# Fitting a nanobody to nickel-responsive regulator 1

The target is nickel-responsive regulator 1 from an unclassified Candidatus Micrarchaeota organism, possibly just one domain of it. The site is a largely helical surface where nonpolar side chains lie among lysines and an arginine.

Target sequence: MSNIISISLNEKMLKELDRLRTEMGFSSRSEIIRSALRFMAQETQRKAHPGEAIYIIVYSDSPSFGKVVHGFKRLISAHLHSHLNSGKCMELIIAKGDGKQLSLLAKALLSCKGMEYSKFIYL

Starting nanobody (VHH): QVQLQESGGGLVQAGGSLRLSCAASGNLDPDEPLGWYRQAPGKEREFVAAILSAGIAFYADSVKGRFTISRDNAKNTVYLQMNSLKPEDTAVYYCASVLEGYWGQGTQVTVSS

Numbering is sequential along each chain and follows no antibody scheme. All structures and outcomes here are computed, with none measured by experiment. Each design changes the parent sequence, meaning the best nanobody so far, and is compared with it.

## CDR1 and CDR2 against the helices

Q: Design 1 is L52I+F58W. In CDR2, L52 packs against the target's V68 and F72, and F58 against its L104, K107 and A108. How does this look for binding?

A: Very poor; predicted binding deteriorates sharply, and no reliable pose emerges. Both side chains stay hydrophobic, so shape may matter: isoleucine branches nearer the backbone and tryptophan is larger. Either could be responsible.

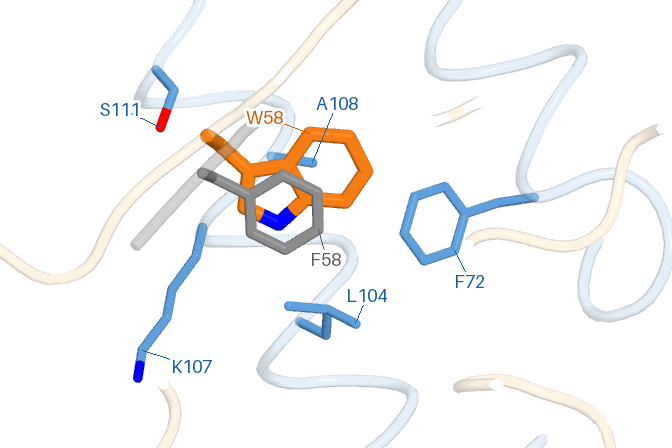
F58W near the target's L104, K107 and A108, with the old side chain gray, the new one orange and target residues blue. Only one of the repeated predictions is pictured each time, with dashes for its possible hydrogen bonds; the text goes by what most predictions agree on, which may be fewer bonds.

Q: D31 in CDR1 packs against and hydrogen-bonds to the target's H70, and forms a salt bridge with its K73. If we introduce D31Y as design 2, should we expect improvement?

A: No, expect a steep decline. The nanobody cannot be placed with confidence. Tyrosine lacks the charge to pair with lysine and needs more room, which suggests that a compact acid suits this spot.

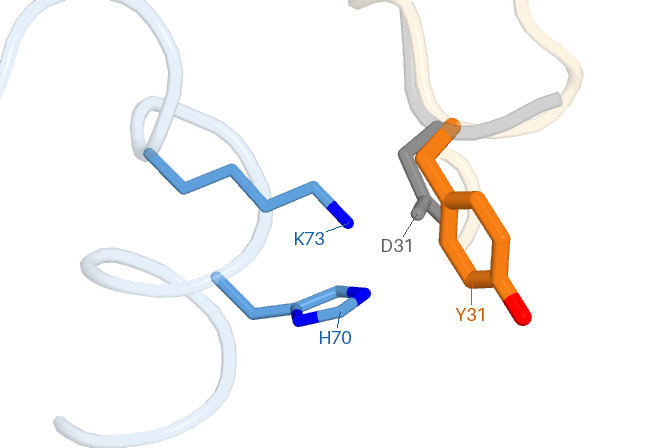
D31Y laid onto the parent's pose, beside the target's H70 and K73.

Q: Design 3 is L52P+E100R. L52 rests on the target's V68 and F72, while E100 in CDR3 lies along its R74 in a salt bridge. Is this predicted to strengthen or weaken binding?

A: It is predicted to weaken it, leaving the pose uncertain. Proline may distort CDR2, and arginine would set one positive charge against another, but their effects cannot be separated.

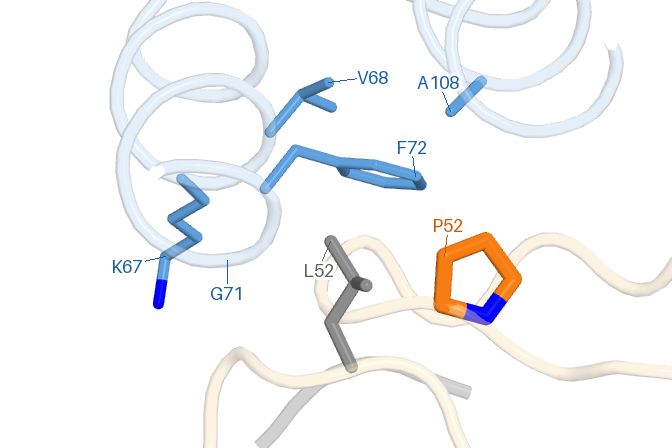
L52P near the target's V68 and F72.

Q: Design 4, D31G+L52R, changes the aspartate that holds the target's H70 and K73 and the leucine on its V68 and F72. What is the predicted effect on binding, in brief?

A: Strongly negative, with no dependable model of the complex. Glycine gives up the salt bridge, and arginine brings charge to a nonpolar patch. Either could be costly.

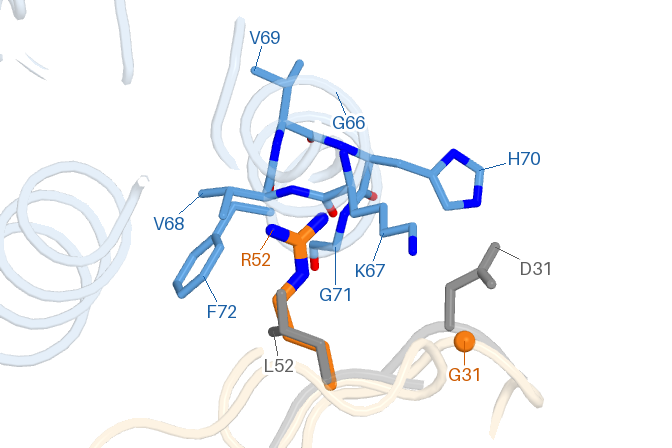
L52R and D31G laid onto the parent's pose, with the target's G66 through F72.

Q: Design 5 is P33Y+Y59G. P33 in CDR1 only grazes the target's G71, and the backbone of Y59 in CDR2 hydrogen-bonds to its K107. Is this an improvement over the parent sequence?

A: No, it is predicted to be a long step backward, and its placement is unresolved. Glycine can still make a backbone bond, so the contacts offer no clear explanation. Crowding by the new tyrosine or a looser CDR2 is possible.

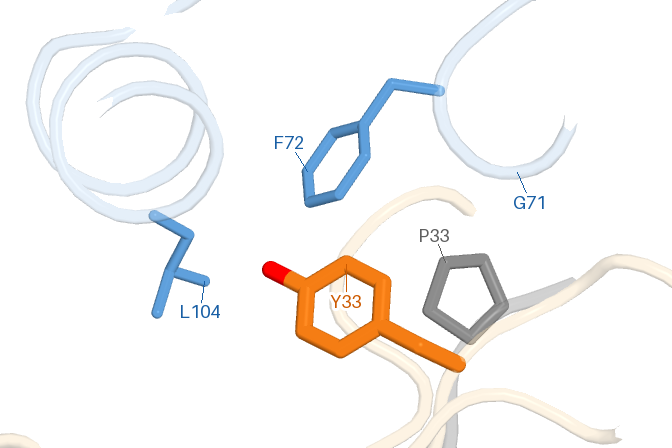
P33Y near the target's G71, F72 and L104.

Q: Design 6 is E32R+A54M. E32 in CDR1 forms a salt bridge with the target's R74, and A54 in CDR2 touches its K67. Is this affinity-enhancing, affinity-reducing or neutral?

A: It is computed to be strongly affinity-reducing, without a convincing pose. The reversed charge may repel R74, or methionine may be too large for alanine's place.

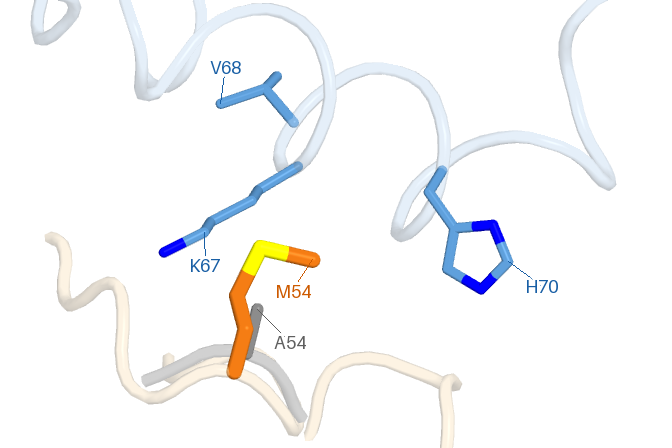
A54M laid onto the parent's pose, near the target's K67, V68 and H70.

Q: F58 covers the target's L104, K107 and A108. How does design 7, F58R, look for binding?

A: Very poor; predicted binding falls steeply and no clear docking remains. This lone change probably removes useful ring packing while bringing a positive charge close to K107.

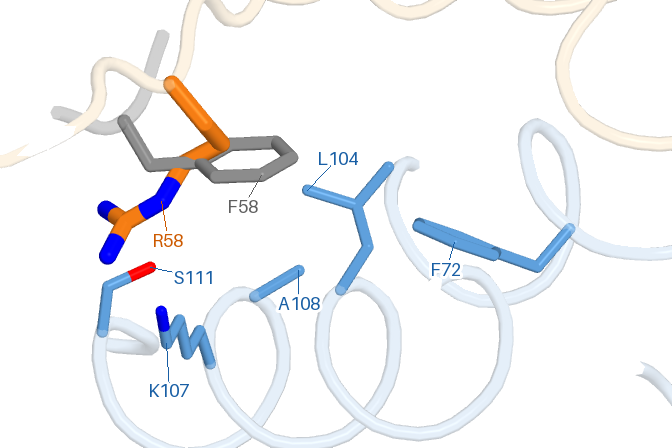
F58R near the target's L104, K107 and A108.

Q: L52 lies against the target's V68 and F72. If we introduce L52E as design 8, should we expect improvement?

A: No, expect a large decline, with no trustworthy pose. Although the site has many positive residues, this patch is nonpolar, and burying a carboxylate there is likely expensive.

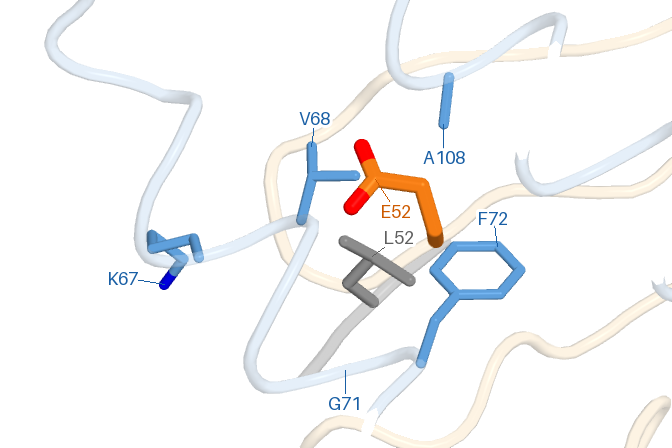
L52E near the target's K67, V68 and F72.

## CDR3 and the surface around the target's R74

Q: Design 9 is V98F+E100S, both in CDR3. V98 touches the target's L104, and E100 pairs with its R74. Is this predicted to strengthen or weaken binding?

A: It is predicted to weaken it, and the binding mode is unclear. Serine cannot keep the salt bridge, and phenylalanine may overfill valine's space. The blame could lie with either.

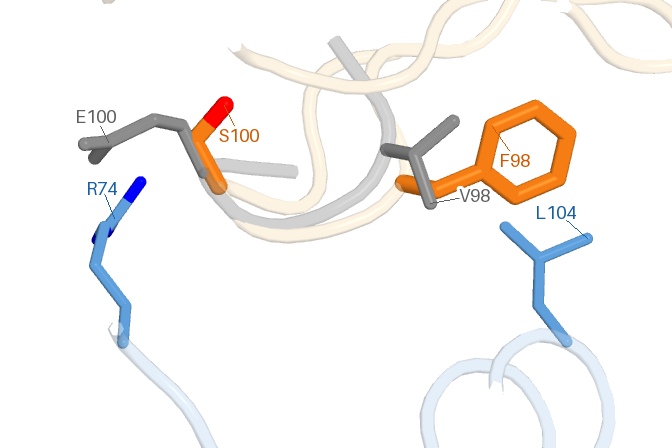
V98F and E100S with the target's R74 and L104.

Q: L99 in CDR3 packs against the target's F72 and L75, and its backbone hydrogen-bonds to the target's Q101. What is the predicted effect of design 10, L99N?

A: Positive, and this becomes the parent sequence. N99 keeps the bond to Q101, packs on the target's R74 and L75, and hydrogen-bonds to the backbone of its G71. Elsewhere, P33 settles against the target's G71 and framework W103 against its K100, while E32 loses its salt bridge. The new hydrogen bond and packing plausibly outweigh that loss and the lost contact with F72.

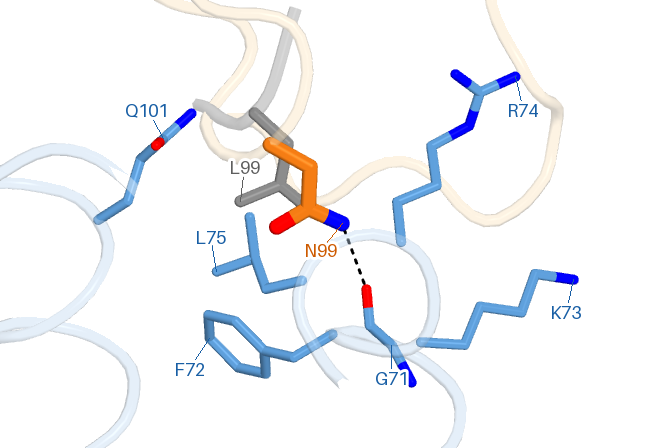
L99N among the target's G71, F72, R74, L75 and Q101.

Q: Design 11 is L52F+E100S. L52 still meets the target's V68 and F72, and E100 its R74. Is this an improvement over the parent sequence?

A: No, it is a major step backward in the prediction, with no settled pose. The ring may not fit where leucine does, and serine forfeits a charge pair. Neither change is tested alone.

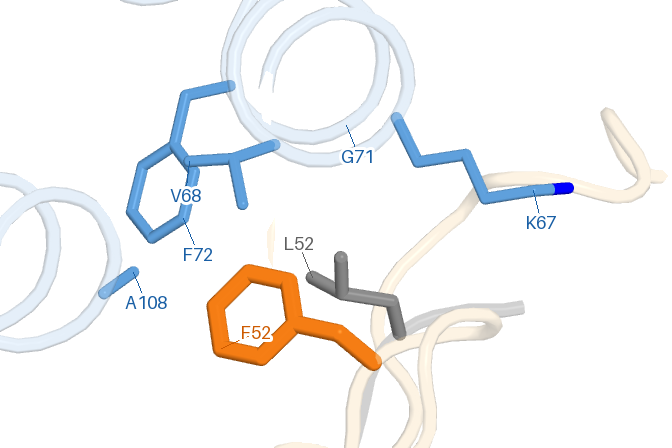
L52F near the target's V68 and F72.

Q: Design 12, A54R+E100W, replaces the alanine touching the target's K67 and the glutamate paired with its R74. Is it affinity-enhancing, affinity-reducing or neutral?

A: Predicted affinity is greatly reduced, and the complex cannot be modelled confidently. Adding a positive charge and removing a negative one both seem ill suited to these basic neighbours. Added bulk may also contribute.

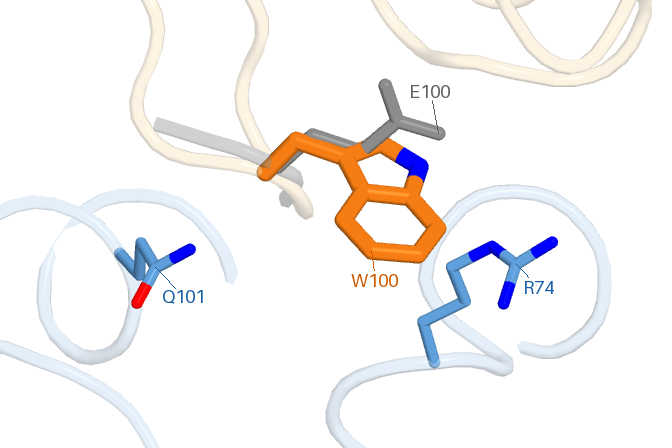
E100W near the target's R74 and Q101.

## Packing near the target's L104 and G71

Q: A50 in CDR2 packs against the target's L104. How does design 13, A50W, look for binding?

A: Very poor; predicted binding drops sharply, with no credible placement. Since a methyl group already reaches the target, there is probably no room for an indole ring.

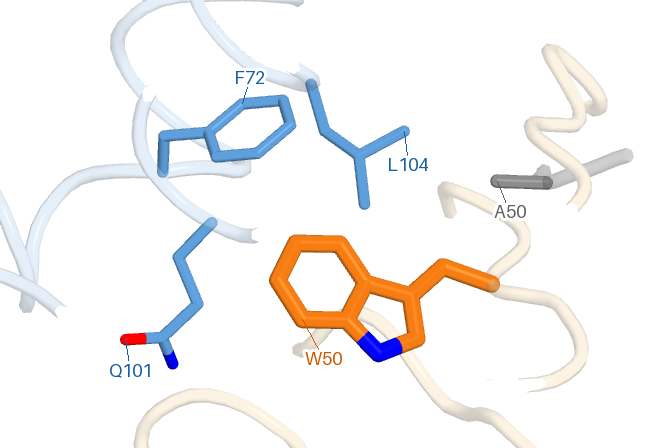
A50W near the target's F72, Q101 and L104.

Q: In the current parent, E32 only brushes the target's R74, and F58 packs on its A108 and S111. If we introduce E32W+F58M as design 14, should we expect improvement?

A: No, expect a severe decline and an uncertain pose. Flexible methionine may replace the flat ring poorly, or tryptophan may crowd CDR1. The pair does not tell us which.

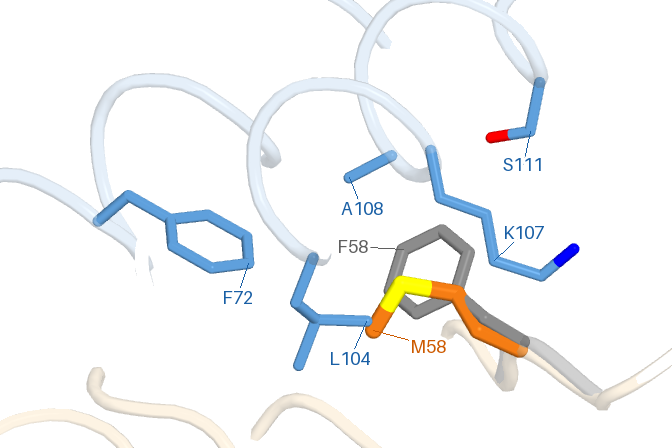
F58M laid onto the parent's pose, near the target's L104, A108 and S111.

Q: Design 15 is P33L+N99R. P33 rests on the target's G71, while N99 bonds to its G71 and Q101 and packs on its R74 and L75. Is this predicted to strengthen or weaken binding?

A: It is predicted to weaken it greatly, leaving no reliable arrangement. Both leucine and asparagine fit position 99, so arginine may be too long or too positive beside R74. Losing proline could also unsettle CDR1.

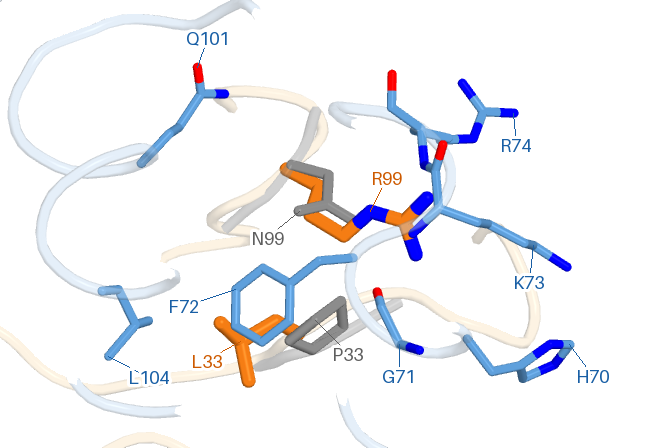
N99R and P33L laid onto the parent's pose, with the target's H70 through R74, Q101 and L104.

## The interface around the target's S64 and L75

Q: Design 16 is I56M+N99L. I56 in CDR2 touches the target's S64 and K67, and N99 contacts its G71, R74, L75 and Q101. What is the predicted effect?

A: Positive, so both changes enter the parent sequence. M56 packs on the target's S64, V68, S111 and C112, and L99 returns to its F72 and L75, keeping the backbone bond to Q101. E32 regains its salt bridge, L52 meets the target's K67, and F58 its L104. A50 and V98 leave that leucine, and Y59 loses its backbone bond.

This design differs from the start only by I56M and outranks design 10, which already beat the start. Methionine therefore helps in the prediction, probably by reaching across to the second stretch of the site. Whether restoring leucine helps is unknown.

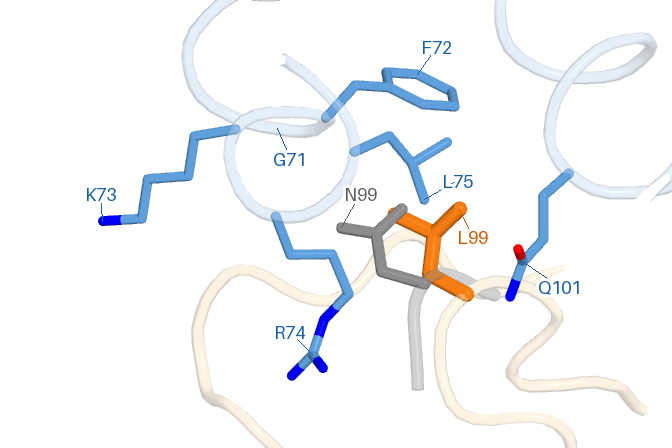
N99L among the target's G71, F72, R74, L75 and Q101.

Q: Design 17 is D29G+L99N. D29 in CDR1 forms a salt bridge with the target's R74, and L99 contacts its F72, L75 and Q101. Is this an improvement over the parent sequence?

A: No, the prediction is a large step backward, with no well-defined pose. L99N helped in design 10, so suspicion falls on the loss of D29's charge or on a more flexible loop. However, asparagine might also behave differently with M56 present.

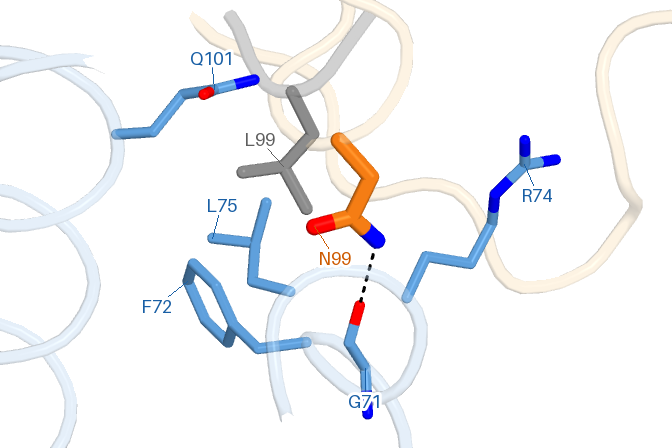
L99N near the target's G71, F72, R74, L75 and Q101.

Q: Design 18 is A54S+M56F. A54 touches the target's K67, and M56 its S64, V68, S111 and C112. Is this affinity-enhancing, affinity-reducing or neutral?

A: It is computed to be affinity-enhancing and becomes the parent sequence. S54 stays against K67, and F56 keeps methionine's partners while adding K67. P33 loses its contact with the target's G71, and L52 its contact with K67. A broad, rigid ring may fill this surface better, though serine could share the credit.

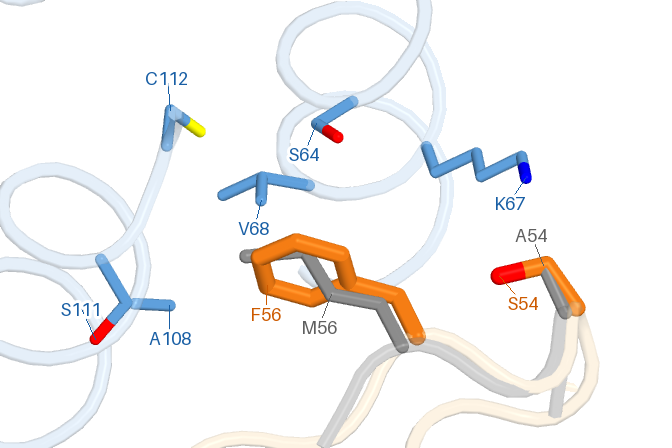
M56F and A54S with the target's S64, K67, V68, S111 and C112.

Q: Design 19 is S54D+F56S. S54 touches the target's K67, and F56 spans its S64, K67, V68, S111 and C112. How does this look for binding?

A: Very poor; predicted binding deteriorates heavily and the pose is in doubt. Serine is probably too small to replace the ring's packing. Aspartate might pair with K67, but its own effect is unknown.

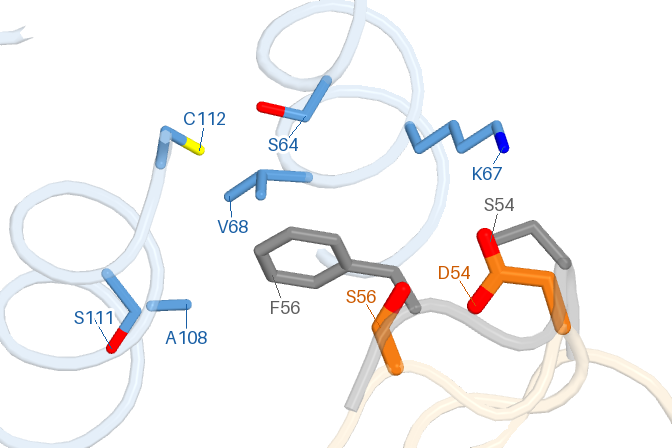
F56S and S54D with the target's S64, K67, V68, S111 and C112.

## The resulting nanobody

The best overall is design 18, which carries A54S+I56F relative to the start. It is predicted to bind far better than the starting nanobody, with a moderately confident interface.

Final sequence: QVQLQESGGGLVQAGGSLRLSCAASGNLDPDEPLGWYRQAPGKEREFVAAILSSGFAFYADSVKGRFTISRDNAKNTVYLQMNSLKPEDTAVYYCASVLEGYWGQGTQVTVSS

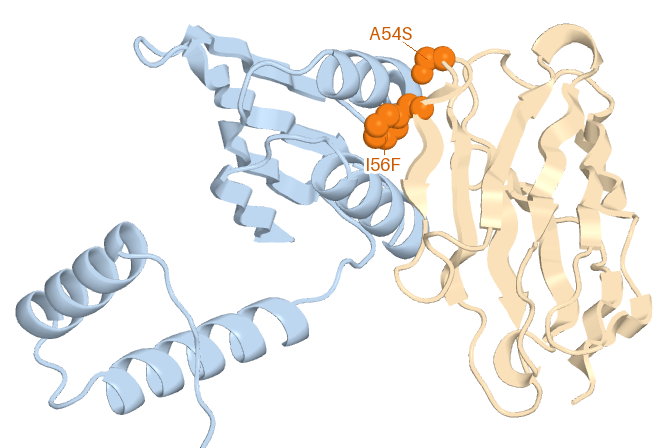
The whole final complex, with the target pale blue, the nanobody pale orange and side chains that differ from the start as orange spheres.

## What this target wants

The predictions favor hydrophobic packing by CDR2. Position 56 suits a long or aromatic side chain, methionine or phenylalanine, that reaches the target's V68, S111 and C112. L52 suits the target's V68, while F58 and framework F47 cover its L104 and K107. Small residues are favored at 50 and 54, although the evidence at 54 comes only from paired changes.

They also favor acids facing the target's positive residues: D31 at its H70 and K73, E32 and E100 at its R74, and framework D61 at its K107. Only D31 is tested alone. In CDR3, position 99 accepts leucine or, in the starting background, asparagine, both with a backbone bond to the target's Q101.

The changes to avoid, as predicted, are a charge at 52 or 58, a bulky ring at 31 or 50, and probably the removal of acids near the target's R74 or a shrunken side chain at 56.